# Fitting a nanobody to a cytidylate kinase-like protein

The surface this nanobody covers, on a cytidylate kinase-like family protein from Eubacteriales, is built from helices and a short strand. It mixes arginines and acidic residues with nonpolar and aromatic side chains.

Target sequence: MGTHVITIAREYGSGGRRIGMMLARELGYNYYDREIMQLASIDSGISEALFAQADERTKGFSLFRAIRAMNGGEFVPSPPDRDDFISDENLFRYQARVIQTLCDTEDCVIVGRCGDYILRERENVLKLFVHAPMDVRIDVVRDVDGLNASEAERRIRRIDKRRAEYYRCFTGQDWQDARNYDLCLNTGRMSWEQCRDLVRACMRIRFEDFDH

Starting nanobody: EVQLLESGGGLVQAGDSLRLSCAASGRTDDIYVMGWFRQAPGKEREFVAAIFPLIGIAYYADSVKGRFTISRDNAKNTVYLQMNSLKPEDTAIYYCAATERLVYDLGKLLEIMLYWGQGTQVTVSS

Backbone model:
């Protein structure tokens, strides 16, 4: 009757996205990540609502009005080539409203975008953090990205740093803090299939109406 | 390690419809995007349509919007391209493609495709 949602935060190269896709396929849940949400937002004309003109029929209208209120009622468009903090904050708020709606309307897996924080007050959500030792993550990134070990480690550290900074910027919290999550999974010690099975077991324990 | 097999091409007249199929086999669990591209004689391969199989979100080239529909059957690991109101300029070899790479720019879908089918010919006569 009610929906169930799984949120996944993850270290780069830990397999968190792959576990999320695996769960979505097996449970028949829709799968969402940063890239899909950005593409869906762009196709709905949300960029136009944020930067050019109000459109009262879009979710962006509420965010557009909030931006005008912060600027004293005047709309001041940002140039497209600037690193614009206001633009990033608007996008976060937009995606947070989408995530809240998904939680109300469908069974889904949400990877990244501070989904654990956005849905922190919801009872129908299982919040995961996926991690692995650096040497395991280096091997994964070498294979996926075609990099040597040094290049792979540098990319891992850069992406993890950006994820941590994004998370802190919008939540005020440490991204890797175990207290943010219901379950932390170490893919250096368990296969992705074992992690999937553990998540399914946790769902059965946590939710009486989960039948998978 | 993913194999893609297209079918459904043929010779039709302008205004007709065709349905293309692309069945994926092998290690299909990681497929993030599947799509259709086409190449007319003497021209570069161009994007037609794509789908994210796990949520069913579809995207189309402007030249085919409203006429073509991409869909999926996840149980069969198959995507379909329903082509309606065909025009002579739709004549091309149609290729199925798939990738496990992340997509954040729809203008770069061709560049990120890792697996390609053999192609199926669609010919639309006047």
């Amino acid at each position: 009757m009610g929906t169930h949602v799984i949120t996944i935060a993850r270290e780069y190269g830990s397999g968190g996205r792959r576990i999320g896709m695996m769960l979505a396929r097996e449970l028949g849940y829709n799968y969402y990540d940063r890239e899909i949400m950005q593409l869906a937002s762009i196709d709905s004309g949300i960029s136009e609502a944020l930067f050019a003109q109000a459109d009262e029929r879009t979710k962006g209208f509420s965010l557009f009005r909030a931006i005008r209120a912060m600027n004293g009622g005047e709309f001041v468009p940002s140039p497209p080539d600037r690193d614009d903090f206001i633009s990033d904050e608007n996008l976060f708020r937009y995606q947070a409203r989408v995530i809240q709606t998904l939680c109300d309307t469908e069974d889904c897996v949400i990877v990244g975008r501070c989904g654990d924080y956005i849905l922190r007050e919801r009872e129908n959500v299982l919040k995961l953090f996926v991690h692995a030792p650096m040497d395991v993550r280096i091997d994964v990134v070498r294979d996926v990205d075609g990099l040597n070990a040094s290049e792979a480690e540098r990319r891992i550290r850069r992406i993890d740093k950006r994820r941590a900074e994004y998370y802190r910027c919008f939540t005020g919290q440490d991204w890797q803090d175990a207290r943010n999550y219901d379950l932390c999974l170490n893919t250096g010690r368990m296969s992705w299939e074992q992690c999937r099975d553990l998540v399914r077991a946790c769902m059965r324990i946590r939710f009486e109406d989960f039948d998978h | 390690e993913v194999q893609l097999l297209e079918s459904g091409g043929g010779l039709v007249q302008a205004g007709d419809s065709l349905r293309l199929s692309c069945a994926a086999s092998g290690r299909t669990d990681d497929i993030y995007v599947m799509g259709w591209f086409r190449q007319a004689p003497g021209k570069e391969r161009e994007f037609v349509a794509a789908i994210f199989p796990l949520i069913g979100i579809a995207y189309y080239a402007d030249s085919v919007k409203g006429r073509f529909t991409i869909s999926r059957d996840n149980a069969k690991n198959t995507v379909y391209l329903q082509m309606n109101s065909l025009k002579p300029e739709d004549t091309a070899i149609y290729y199925c493609a798939a990738t496990e790479r992340l997509v954040y720019d729809l203008g770069k879908l061709l560049e990120i495709m890792l697996y390609w089918g053999q192609g199926t010919q669609v010919t639309v006569s006047s």

Numbering is sequential along each chain, with no antibody scheme, and all mutations are in the binder. At the start, its CDR1 lies by the target's Arg18, Met21 and Arg25, CDR2 covers the strand around Tyr31, and CDR3 reaches Arg17, Glu35 and Leu39. Every structure and binding effect here is a computed prediction, not an experimental finding.

## 1. D30L

Asp30, in CDR1, rests against the target's Arg18 and forms a salt bridge with it. Per the model, D30L probably enhances recognition of the target, and it is carried forward.

Leu30 still packs on Arg18, while the pose shifts and the binder's Glu100 takes over the salt bridge. Arginine has a nonpolar stem beneath its charged tip, so this arrangement may give each part a suitable partner.

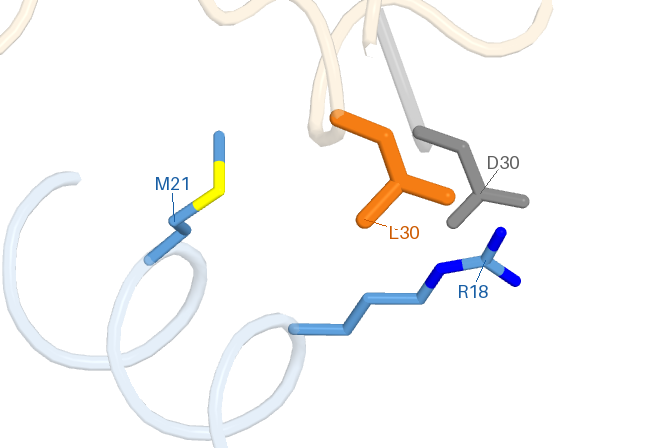
D30L beside the target's Arg18 and Met21, with the old side chain gray, the new one orange and target residues blue. Each close-up shows one of several predicted models, with close polar atoms joined by dashes; the discussion ignores those that don't recur across predictions.

## 2. L30E + L54G

Leu30 packs on the target's Arg18. Leu54, in CDR2, nestles against the target's Met21, Arg25 and Tyr31, and shares a backbone hydrogen bond with Tyr31. Under L30E + L54G, the interface is predicted to become far weaker.

No reliable pose emerges. Glycine strips away the leucine's packing and loosens the backbone, a plausible cost, though the pair alone cannot apportion blame.

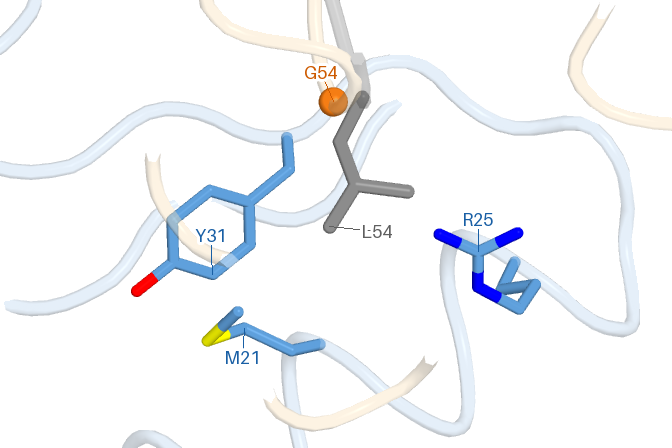
L54G with the target's Met21, Arg25 and Tyr31.

## 3. K108G

Lys108, in CDR3, has no lasting contact with the target. Following K108G, the modelled complex shows greatly impaired binding.

Gly108 makes no steady contact either, and the binder's Ile55 regains packing on the target's Ile36, so contacts do not explain the loss. Glycine may let CDR3 lose its shape.

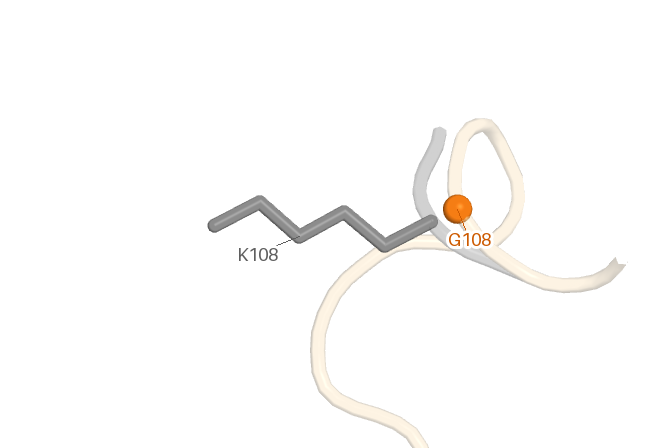
K108G, with no target residue close enough to draw.

## 4. D105N

Asp105 is another CDR3 residue without a steady target partner. Removing its charge with D105N seems to hurt predicted binding badly.

Asn105 also stays clear, but the backbone hydrogen bond between the binder's Leu54 and the target's Tyr31 disappears. Perhaps the aspartate helps organize the loops.

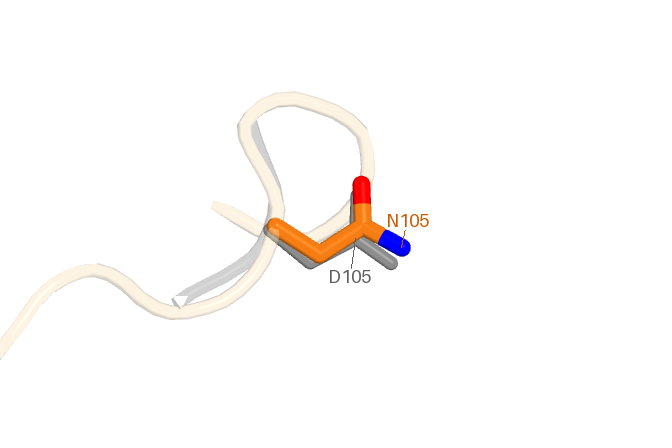
D105N, with no target residue within drawing range.

## 5. L30E

This variant changes only Leu30, which leans on the target's Arg18. In predicted binding, L30E presumably makes the nanobody inferior to the best design so far.

Glu30 packs on Arg18 and forms a salt bridge, but the binder's Glu100 loses its own. As with the original aspartate, an acid here appears to compete for the arginine. The loss is milder than in variant 2, suggesting that L54G added harm there.

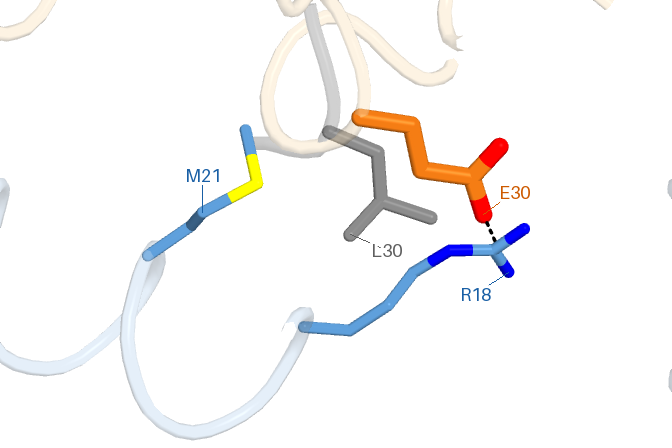
L30E next to the target's Arg18 and Met21.

## 6. I57K + E100I

Ile57, in CDR2, packs on the target's Ile46 and Leu50. Glu100, in CDR3, has a backbone hydrogen bond to the target's Arg17 and the salt bridge with Arg18. It seems that I57K + E100I is highly unfavorable to predicted binding.

The model cannot place the binder with confidence. One mutation puts a charge against a greasy patch and the other removes a charge pair, so either could be responsible.

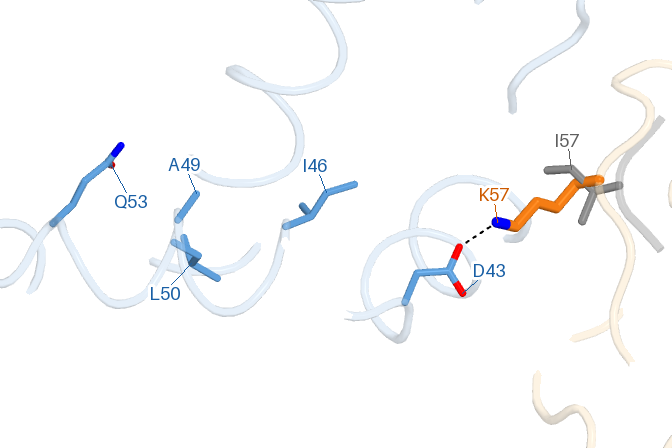
I57K near the target's Asp43, Ile46, Ala49, Leu50 and Gln53.

## 7. L102W

Leu102, in CDR3, sits against the target's Arg17 and Glu35. Per the model, L102W probably leaves recognition about where it was, so leucine stays.

The pose shifts, and Trp102 packs on the target's Leu39 instead, as does the binder's Tyr104. The larger ring apparently trades contacts without a net gain.

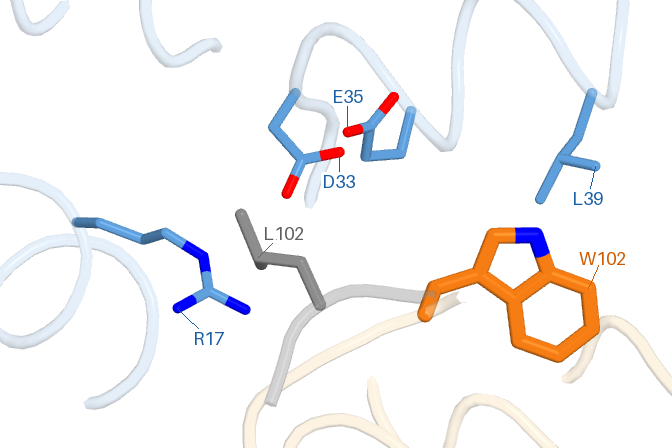
L102W among the target's Arg17, Asp33, Glu35 and Leu39.

## 8. T28W + A58T

Thr28, in CDR1, only grazes the target's Arg25, and Ala58, in CDR2, has no steady contact. Under T28W + A58T, the interface is expected to become much weaker.

Trp28 packs on Arg25, while Thr58 gains no partner. However, the binder's Phe52 leaves the target's Ile36, and its Arg27 approaches the like-charged Arg18. These side effects may outweigh the new packing, though neither mutation is isolated.

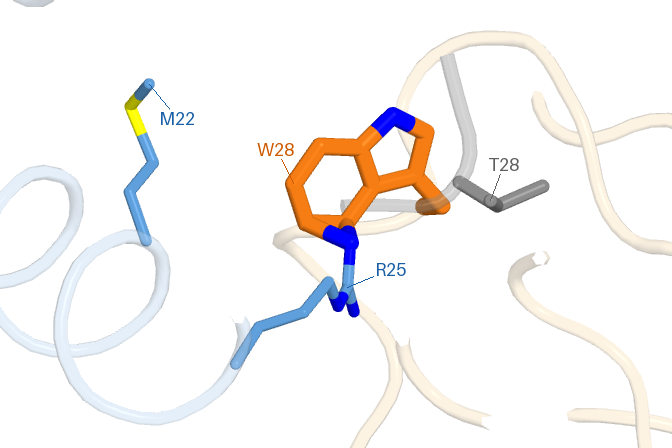
T28W by the target's Met22 and Arg25.

## 9. L30F + Y104F

Leu30 contacts the target's Arg18, and Tyr104, in CDR3, lies on its Glu35. Following L30F + Y104F, the complex shows essentially unchanged predicted binding, and the pair is not kept.

Phe30 spreads across the target's Arg18, Met22 and Trp192, while Phe104 merely brushes Glu35 and Leu39. Both swaps may be tolerated, or a gain may cancel a loss.

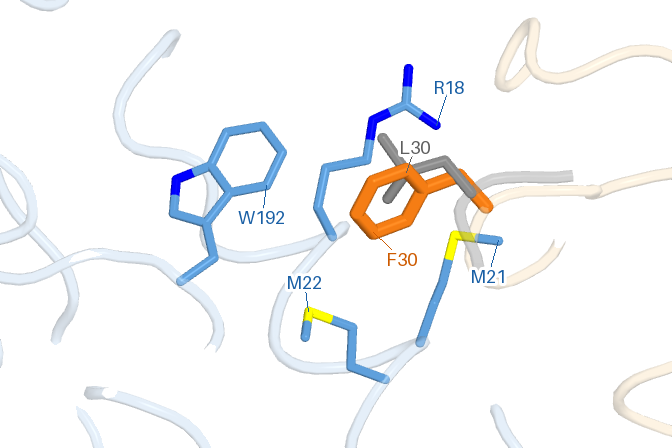
L30F with the target's Arg18, Met21, Met22 and Trp192.

## 10. T28Q + L106R

Thr28 skims the target's Arg25, and Leu106, in CDR3, packs on its Leu39 and Ile46. T28Q + L106R seems to hurt binding severely in the model.

Gln28 stays peripheral, while Arg106 forms a salt bridge with the target's Asp43 and touches Gly45. The leucine's nonpolar contacts vanish, as do the binder's Phe52 packing on Ile36 and its Glu100 bridge to Arg18, which now pairs with the binder's Asp29. New charge pairs apparently cannot repay this rearrangement.

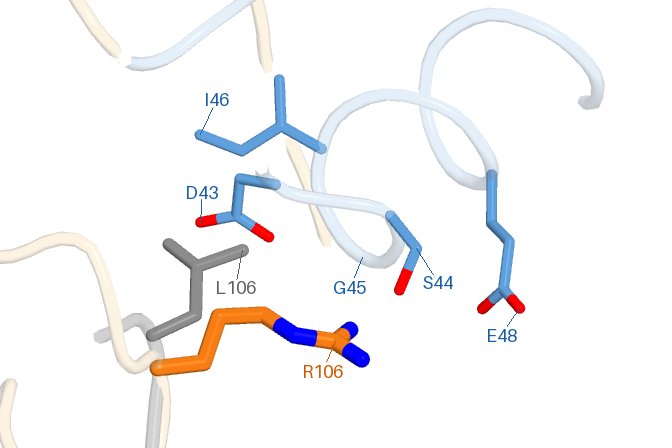
L106R near the target's Asp43, Gly45 and Ile46, with the old binder laid onto the new pose.

## 11. R27H + D29N

In CDR1, Arg27 forms a salt bridge with the target's Glu193, and Asp29 lightly touches its Met21, Met22 and Arg25. For binding the target, R27H + D29N presumably leaves the nanobody below the best design so far, going by the prediction.

His27 has no steady contact, and Asn29 hydrogen-bonds to Arg25. Giving up charges that complement the nearby target residues may cost more than that bond returns.

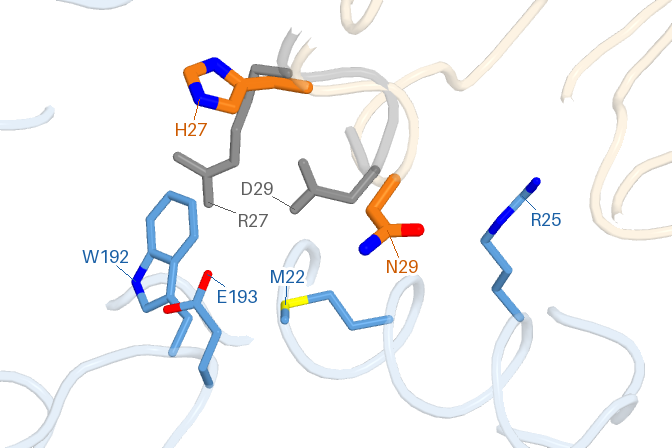
R27H + D29N near the target's Met22, Arg25, Trp192 and Glu193.

## 12. I31R + L54G

Ile31, in CDR1, just reaches the target's Met21, while Leu54 packs on its Met21, Arg25 and Tyr31. It seems that I31R + L54G is very unfavorable to modelled binding.

No dependable pose is found. Losing Leu54 is again a suspect, but so is bringing a positive charge near the target's Arg25.

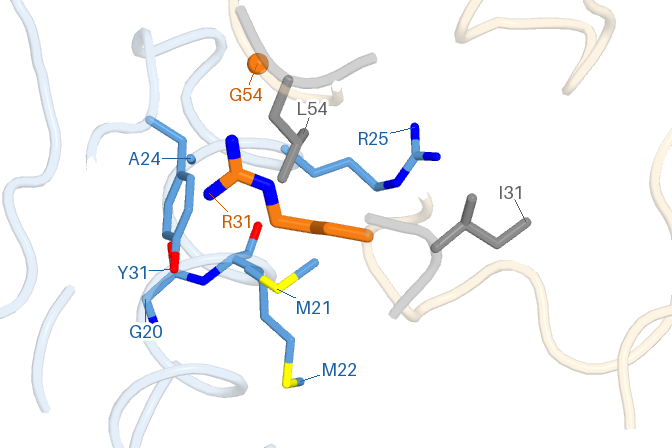
I31R + L54G laid onto the earlier design's pose, near the target's Met21, Arg25 and Tyr31.

## 13. L102S + Y104A

Leu102 packs on the target's Arg17 and Glu35, and Tyr104 also on Glu35. Per the model, L102S + Y104A probably improves recognition, giving a new best design so far.

Both smaller residues still touch Glu35, and the binder's Tyr32 gains packing on the target's Tyr31. Less bulk beside an acidic residue may let the binder settle better, although the credit cannot be split between the mutations.

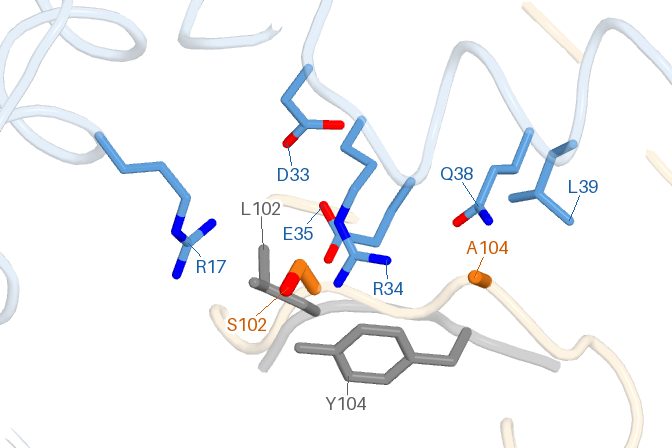
L102S + Y104A around the target's Arg17, Asp33, Glu35 and Leu39.

## 14. I31Q

Ile31 makes only glancing contact with the target's Met21. Under I31Q, the computed interface becomes far weaker.

The model finds no convincing pose, which so light a contact does not explain. Since the Arg31 variant also lost its pose, a nonpolar side chain here may help shape CDR1.

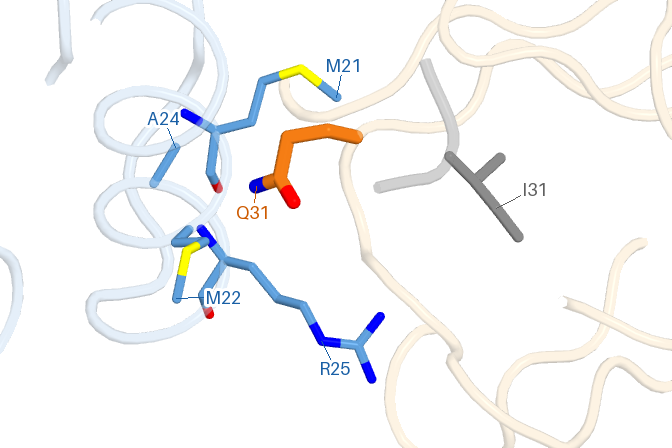
I31Q laid onto the earlier design's pose, by the target's Met21, Met22, Ala24 and Arg25.

## 15. L54D + L106G

Leu54 lies against the target's Met21, Arg25 and Tyr31, and Leu106 against its Leu39. Following L54D + L106G, the complex shows sharply impaired predicted binding.

Again the pose is unresolved. Aspartate might seem a match for Arg25, but it would also face methionine and an aromatic ring, while Gly106 offers Leu39 no side chain. Either loss of packing could matter.

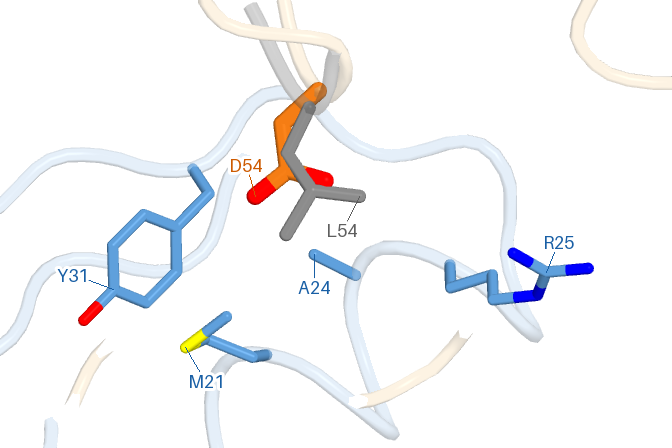
L54D laid onto the earlier design's pose, near the target's Met21, Ala24, Arg25 and Tyr31.

## 16. I55V + E100D

Ile55, in CDR2, packs on the target's Asn30 and Tyr32, while Glu100 engages its Arg17 and Arg18. I55V + E100D seems to help predicted binding, and both mutations are kept.

Val55 retains those contacts and adds the target's Ile36, while Asp100 preserves the backbone hydrogen bond and salt bridge. The binder's Tyr59 gains a hydrogen bond to the backbone of the target's Ala40, though its Arg27 lets go of Glu193. Together, shorter side chains of the same chemistry may allow a closer fit.

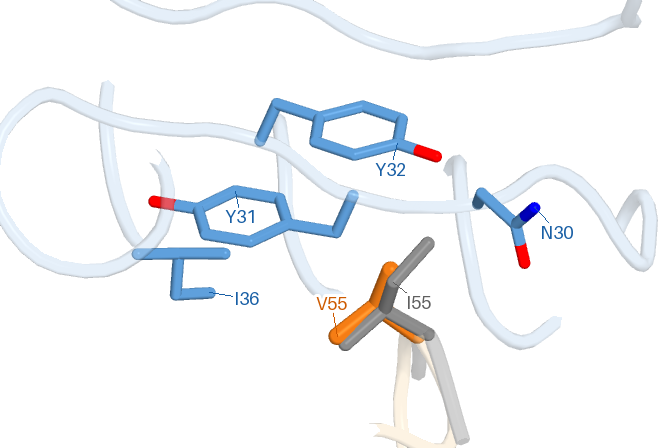
I55V with the target's Asn30, Tyr31, Tyr32 and Ile36.

## What this target wants

The best design overall carries D30L + I55V + E100D + L102S + Y104A. It is predicted to bind far better than the start, with a confidently modelled interface.

Final nanobody: EVQLLESGGGLVQAGDSLRLSCAASGRTDLIYVMGWFRQAPGKEREFVAAIFPLVGIAYYADSVKGRFTISRDNAKNTVYLQMNSLKPEDTAIYYCAATDRSVADLGKLLEIMLYWGQGTQVTVSS

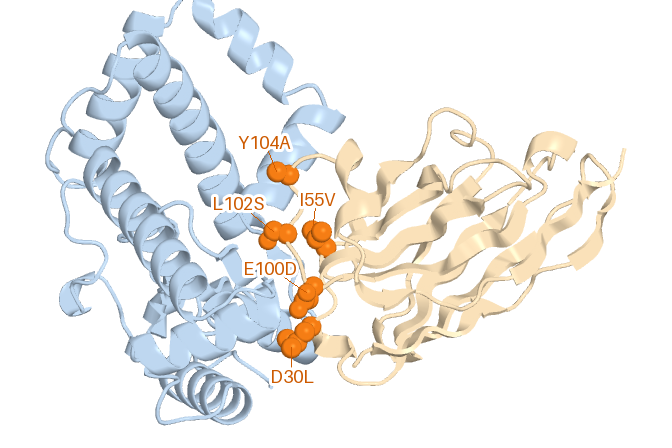
The final complex, with the target pale blue, the binder pale orange and side chains that differ from the start as orange spheres.

The predictions favor a largely nonpolar core. The binder's Leu54 covers the target's Met21, Arg25 and Tyr31, while its Phe52, Val55 and Leu106 cover Ile36 and Leu39 between them. Binder tyrosines at 32 and 59 combine packing with hydrogen bonds, to the target's Asp33 and to the backbone of Leu39 and Ala40 respectively.

At the target's Arg18, the favored arrangement is a nonpolar residue at binder position 30 and an acid at 100. Beside the target's Glu35, small residues at 102 and 104 do well as a pair.

The predictions argue against an acid at 30, polar replacements for Ile31, and combinations that give up Leu54 or Leu106. They also favor keeping Asp105 and Lys108, which matter to the model despite having no steady contact with the target.